# Nanobody changes against an Actinomycetes response regulator

The target is a response regulator transcription factor from Actinomycetes.

Target sequence: MGAAREVLLAEPGLDREACAAVVAGAGLPRPPRAWPCELTDREVDVLRLAARGLTNRAIAGALGVAERTVGHHLAHVYDKTGRRTRAGAAVFAMEHGLLPG

Starting nanobody, numbered sequentially along the chain: QVQLVESGGGSVQAGGSLRLSCAASGTIFGFNPMGWFRQAPGKEREGVAALSYNGRTAYYADSVKGRFTVSLDNAKNTVYLQMNSLKPEDTALYYCAARFLVSGRYLDEGYYAYWGQGTQVTVSA

In silico complex, binder last:
């Protein structure tokens, strides 16, 4: 929890207070109506699959897109969430309730 | 895991109304887009109505627009299909379904991994 929040807050160009407010809302009884950090529906799909351990190739197959397209989505996820690694993105997804059981 | 139980089916005369309910259980109700599908005897299963993530947007088949309304009650973990002005052509087994992906086509059954057992709707002339 704290380490993932620190990584999120340390990234340059991130609106720290906006993302912190989304993280602080993680205790709500239901998922928020908007995705955190302005993630699109496709970026959330890519993030959730990556957090579950799928390779870019497997994600591409699941979404019916080219592997290069998955890479572009992941780069946008990293930019928007302020994370630099798949592990950091997975922690982001867990903290924001994006990984249902 | 997601478990889906439909209810509210039955027989009505043409022009009547029914409200179907789909009780969802599991930790991911608002996270999984949900939809209603139907299959008439001898026909392919078709999408009827669907809700995007957390009910933000509703989608309808052309054949039911203006007559059917899909809605979400997060407090009860329940999705509804209000069916008004029913026609004999609406006779079918109605399924509630849920999906993992939050992008893509919402009335395409290929996107849905979790299915209920169905509730029969019969509309007599």

All structures and outcomes here come from computation, not experiment.

## The binder loops around the target's Trp35, Asp45 and Arg48

The predicted binding call for F31P+F100D+V102A is a large loss. The mutant has no reliable placement on the target. In the parent sequence, Phe31 lies against the target's Gly97 and Pro100, Phe100 against its Arg48, Leu49 and Arg52, and Val102 against its Trp35. Lost nonpolar surface is a plausible cause.

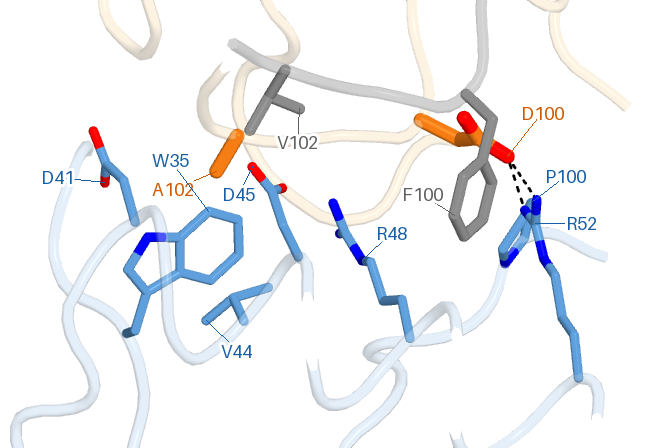
V102A and F100D near target Trp35, Asp45, Arg48 and Arg52, with old side chains gray, new ones orange and target residues blue. These views use one predicted model apiece and draw its polar contacts as dashes; the text counts only contacts that most of the models share.

Checked in silico, F31Y+Y53I+S103K looks like a major downgrade, again without a dependable pose. The binder's Ser103 normally hydrogen-bonds to the target's Arg42 and Asp45. Lysine may be too long there and repel the arginine, though either aromatic replacement could also be responsible.

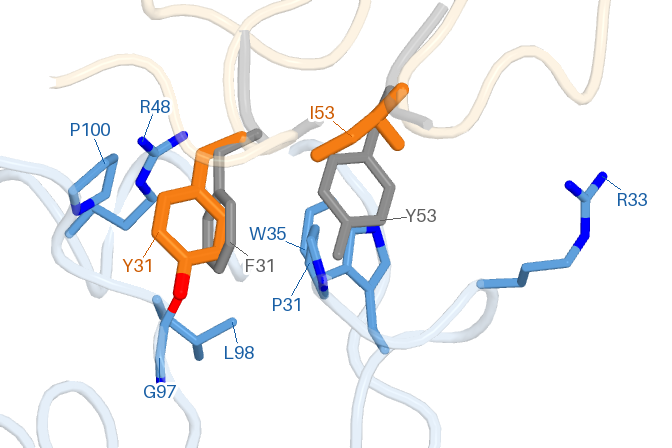
F31Y and Y53I laid onto the earlier pose, near target Trp35, Gly97 and Pro100.

The model suggests that G30Y+L101I+Y111K leaves affinity higher than before, and this mutant becomes the parent sequence. Ile101 touches the target's Asp45 and Leu63 as leucine did, while Tyr30 and Lys111 only graze the surface. The binder repositions, bringing Phe31 onto the target's Trp35 and Tyr53 into a hydrogen bond with its Asp41, which may explain the gain.

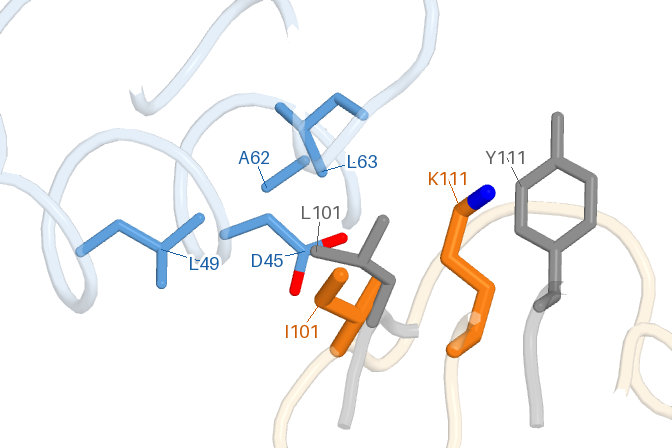
L101I and Y111K near target Asp45, Leu49, Ala62 and Leu63.

With Y53W, predicted binding goes up, and the change is kept. Like tyrosine, tryptophan at this CDR2 position meets the target's Trp35 and hydrogen-bonds to its Asp41. The larger ring also covers Pro32 and Ala34 of the target loop, and the binder's Asn54 gains hydrogen bonds to that loop's backbone. Broader coverage probably helps.

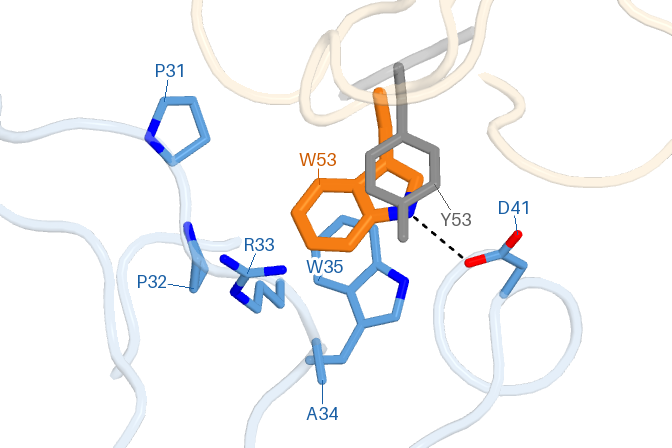
Y53W beside target Pro32, Ala34, Trp35 and Asp41.

## The rim of the interface

The computed binding call for Y106Q+A113E is a gain, and both CDR3 changes join the parent sequence. Gln106 gives up a faint contact with the target's Asp41, and Glu113 just reaches its Arg52. Charge attraction may contribute, but such light contacts do not settle the cause.

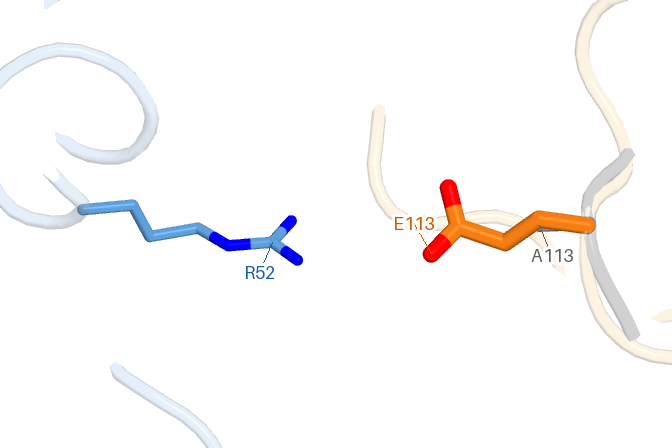
A113E beside target Arg52.

Checked in silico, Y30F looks like a wash, so Tyr30 stays in CDR1. Removing the hydroxyl costs a hydrogen bond to the backbone of the target's Leu28, and the ring leaves its Pro31. These contacts seem dispensable, or are offset by the binder's Phe29 meeting the target's Pro100.

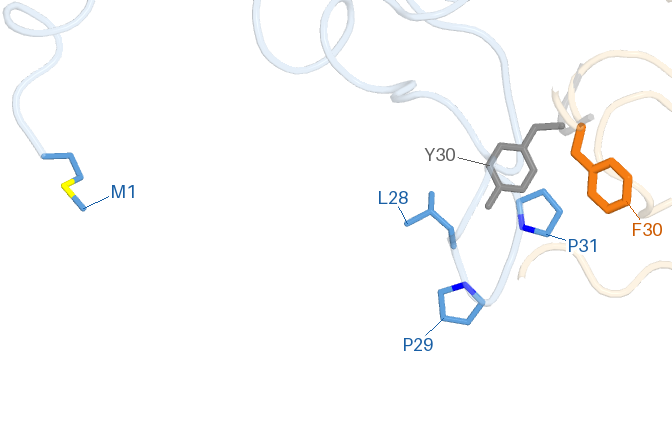
Y30F near target Leu28, Pro29 and Pro31.

## CDR3 at the target's Asp41, Arg42 and Asp45

The model suggests that Y30S+F100S+S103L leaves affinity far lower than before. The binder shifts, and Ser30 makes no lasting contact. Ser100 keeps the backbone hydrogen bond to the target's Arg48 but loses the ring's packing. Leu103 likewise keeps its backbone bond but cannot make serine's side-chain bonds to the target's Arg42 and Asp45. Backbone bonds alone appear insufficient.

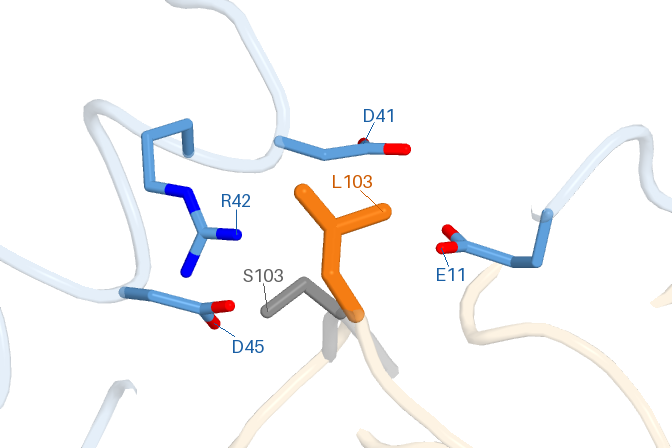
S103L near target Asp41, Arg42 and Asp45, with the old binder laid onto the new pose.

With S103T, modelled binding goes up, and Thr103 enters the parent sequence. Threonine preserves serine's hydrogen bonds to Arg42 and Asp45 on the target helix and adds close contact with Asp45. Its extra methyl group probably tightens the fit while leaving the hydroxyl available. The binder's Phe100 and Ile101 also gain contacts, with the target's Leu99 and Leu49 respectively.

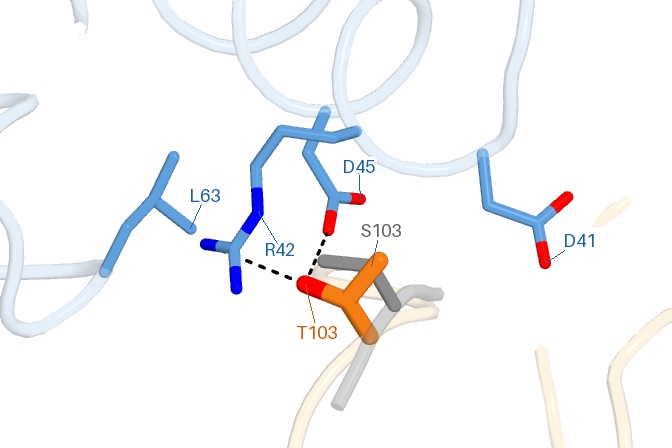
S103T among target Asp41, Arg42, Asp45 and Leu63.

The predicted call for T103G is a loss of binding. Glycine retains only the backbone hydrogen bond to the target's Asp45. With threonine's packing and hydroxyl bonds gone, this single change supports a direct role for the side chain.

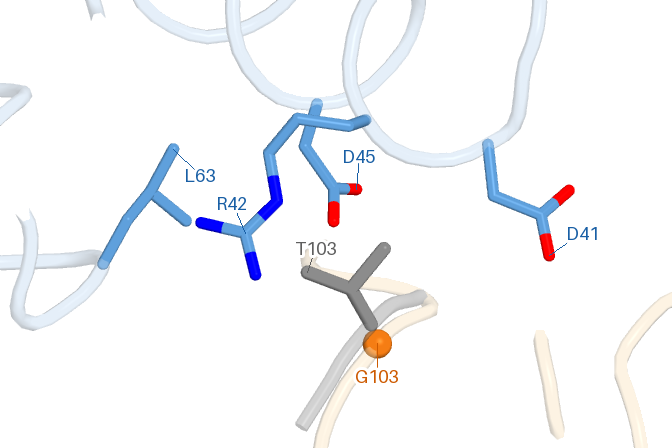
T103G beside target Asp41, Arg42 and Asp45.

Checked in silico, R56D+V102W+K111V looks like a severe downgrade, with no trustworthy bound arrangement. In the parent sequence, Arg56 and Lys111 have little or no contact, whereas Val102 nestles against the target's Trp35 and Asp41. Crowding by tryptophan is a reasonable guess, although the charge changes may matter too.

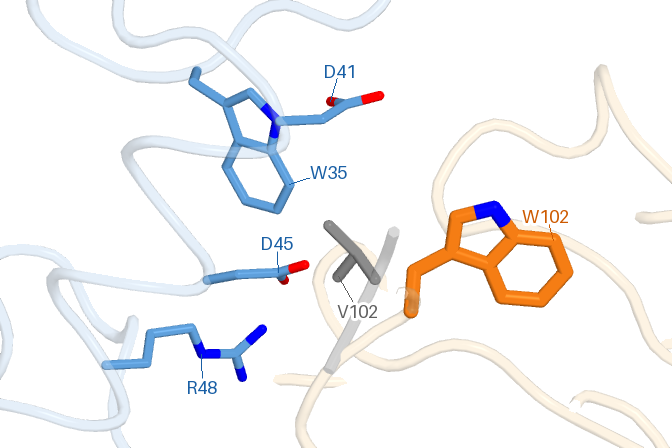
V102W near target Trp35, Asp41, Asp45 and Arg48.

## The surface around the target's Arg48, Leu49 and Leu63

The model suggests that Y30F+F100W+I101L leaves affinity much lower. Phe30 touches the target's Arg30 as tyrosine does in the parent sequence. However, the binder moves, Trp100 loses the target's Leu49 and Arg52, and Leu101 loses its Ala62. The CDR3 changes are the likelier causes, suggesting that hydrophobic residues here also need a matching shape.

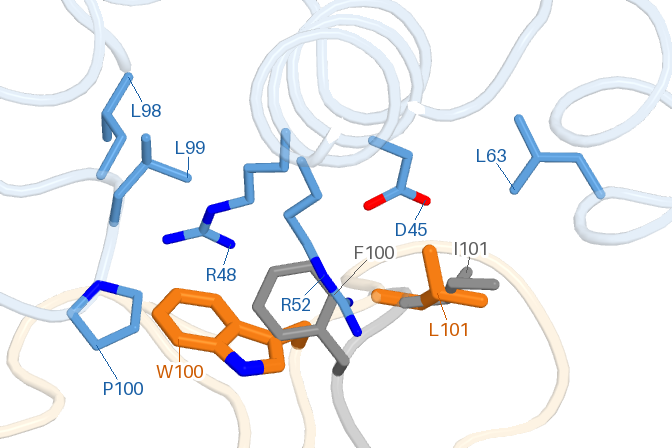
F100W and I101L near target Asp45, Arg48, Arg52 and Leu63.

With F31I+N32W+F100E, predicted binding drops sharply. Ile31 only brushes the target's Trp35, Gly97 and Leu98, where phenylalanine sits closely. Trp32 trades a hydrogen bond to the target's Arg48 for contact with its Pro100. Glu100 forms a salt bridge with the target's Arg52, but the ring's packing and the binder's existing Glu113 bridge both disappear.

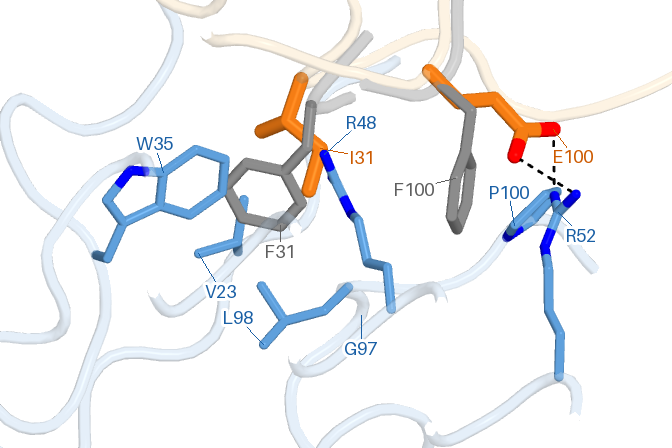
F31I and F100E near target Trp35, Arg48, Arg52 and Leu98.

The computed binding call for N54M+F100E is a large loss, and the mutant cannot be placed with confidence. Asn54 only skims the target's Arg33 in the parent sequence, so suspicion falls on Glu100. Despite their charge, the target's Arg48 and Arg52 may serve this position mainly as surfaces for a ring to lie against.

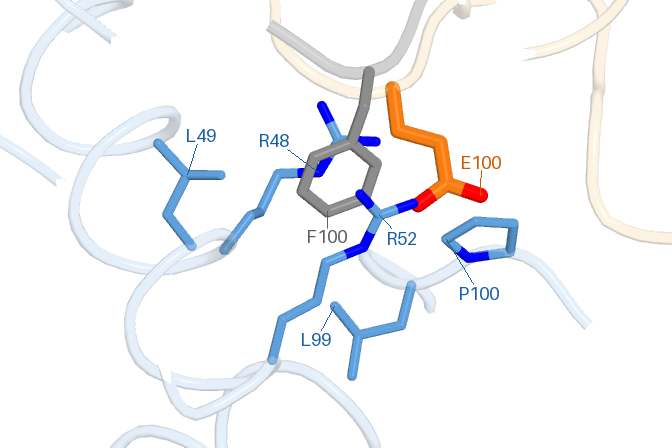
F100E laid onto the earlier pose, near target Arg48, Leu49 and Arg52.

Checked in silico, F100G+I101T looks like a steep downgrade, and no credible pose emerges. Glycine removes the ring and loosens the backbone, while threonine puts a polar group where isoleucine meets the target's Leu49 and Leu63. Together they probably dismantle the hydrophobic centre of the CDR3 contact.

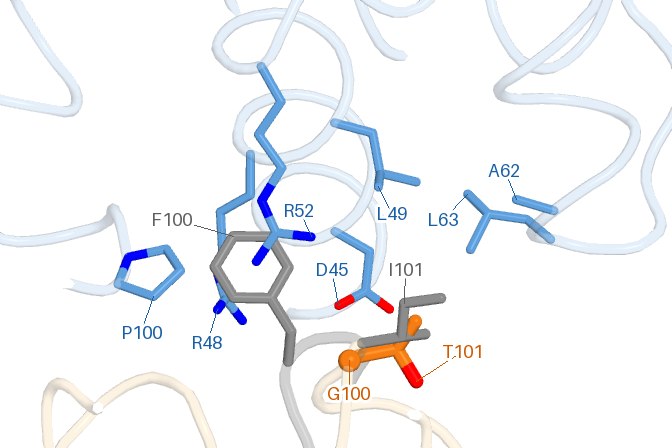
F100G and I101T near target Arg48, Leu49, Arg52 and Leu63.

The model suggests that R56G+I101Y leaves affinity far below that of the parent sequence. Binder position 56 has no stable contact before or after. Tyr101 still reaches the target's Leu49 and Leu63 but loses its Asp45 and Ala62, so a long, flat ring may fit poorly here.

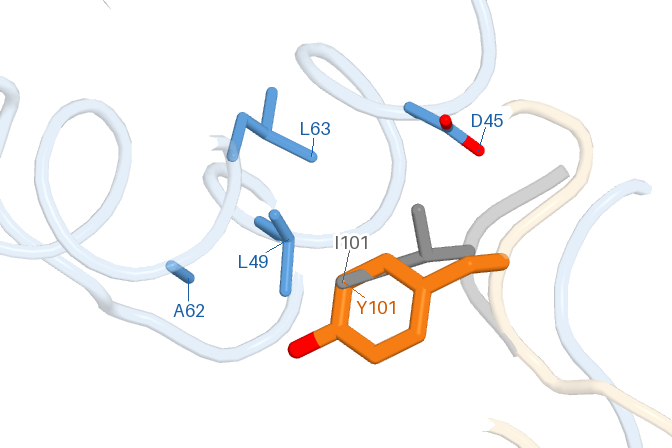
I101Y among target Asp45, Leu49, Ala62 and Leu63.

With W53Y+F100W, expected binding goes down a long way. Tyr53 keeps the hydrogen bond to the target's Asp41 but uncovers its Arg33 and Ala34, undoing an earlier favorable change. Trp100 again misses the target's Leu49 and Arg52, and the displaced binder's Phe31 leaves the target's Gly97 and Leu98. Both changes may contribute.

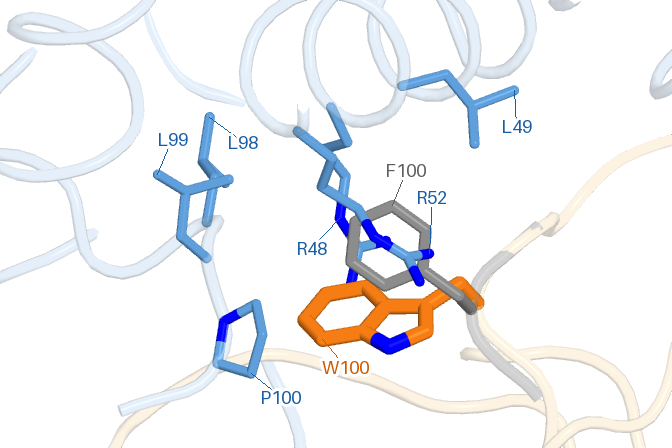
F100W near target Arg48, Leu49, Arg52 and Pro100.

The predicted binding call for T27D+N32Y+E113W is a heavy loss. Asp27 loses threonine's hydrogen bond to the backbone of the target's Gly101, Tyr32 loses asparagine's bond to its Arg48, and Trp113 gives up the salt bridge with its Arg52. Both new rings find contacts, but the binder resettles and Trp53 loses its bond to the target's Asp41. Added bulk at the edge may disturb the centre.

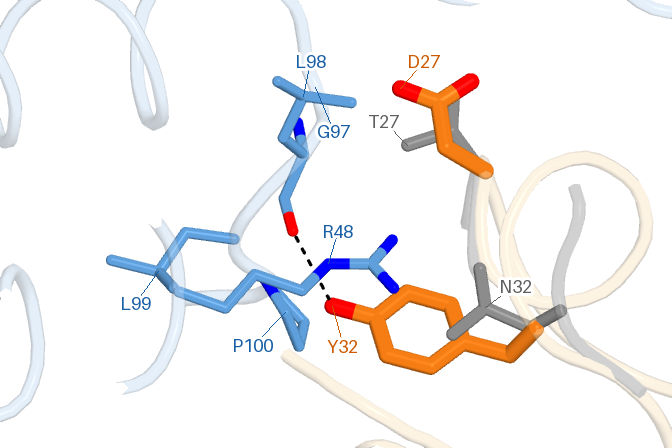
N32Y and T27D near target Arg48, Gly97, Leu98 and Pro100, with the old binder laid onto the new pose.

Checked in silico, I101L looks like a downgrade, so Ile101 stays. Leucine keeps contact with the target's Asp45, Leu49 and Leu63 but misses its Ala62, and the binder's Thr27 and Asn32 lose their hydrogen bonds. Because the two side chains are isomers, the preference probably reflects where they branch.

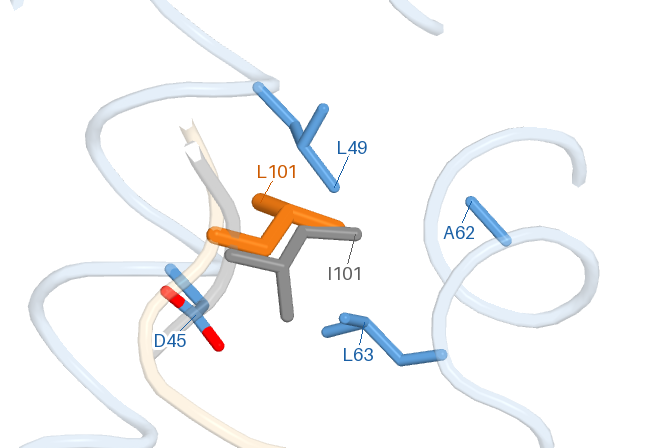
I101L among target Asp45, Leu49, Ala62 and Leu63.

## The whole interface

The best design carries G30Y+Y53W+L101I+S103T+Y106Q+Y111K+A113E. It has a confidently modelled interface and is predicted to bind far better than the starting nanobody.

Final sequence: QVQLVESGGGSVQAGGSLRLSCAASGTIFYFNPMGWFRQAPGKEREGVAALSWNGRTAYYADSVKGRFTVSLDNAKNTVYLQMNSLKPEDTALYYCAARFIVTGRQLDEGKYEYWGQGTQVTVSA

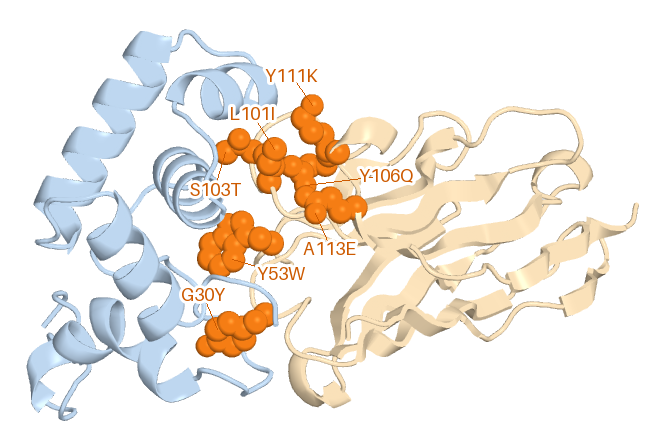
The final complex, with the target pale blue, the binder pale orange and side chains that differ from the start as orange spheres.

The predictions favor a closely fitted CDR3 along the target helix that runs through Asp41 to Arg52. Single changes support branched, hydrophobic Ile101 against the target's Leu49, Ala62 and Leu63, and small, hydroxyl-bearing Thr103 at its Arg42 and Asp45. In CDR2, they support Trp53, a broad ring that covers the target's Trp35 loop and hydrogen-bonds to its Asp41.

The predictions also favor keeping the binder's aromatic Phe31 and Phe100 and compact Val102, with polar Thr27, Asn32 and Glu113 around them, although that evidence comes from combined changes. Binder position 30 accepts tyrosine or phenylalanine.

Replacing Phe100 is the clearest thing to avoid, since every mutant that includes such a change fares far worse. Large rings at binder positions 101 and 102 and loss of the hydroxyl at 103 are also disfavored. A new salt bridge or extra aromatic contact is not expected to help if it displaces the central packing.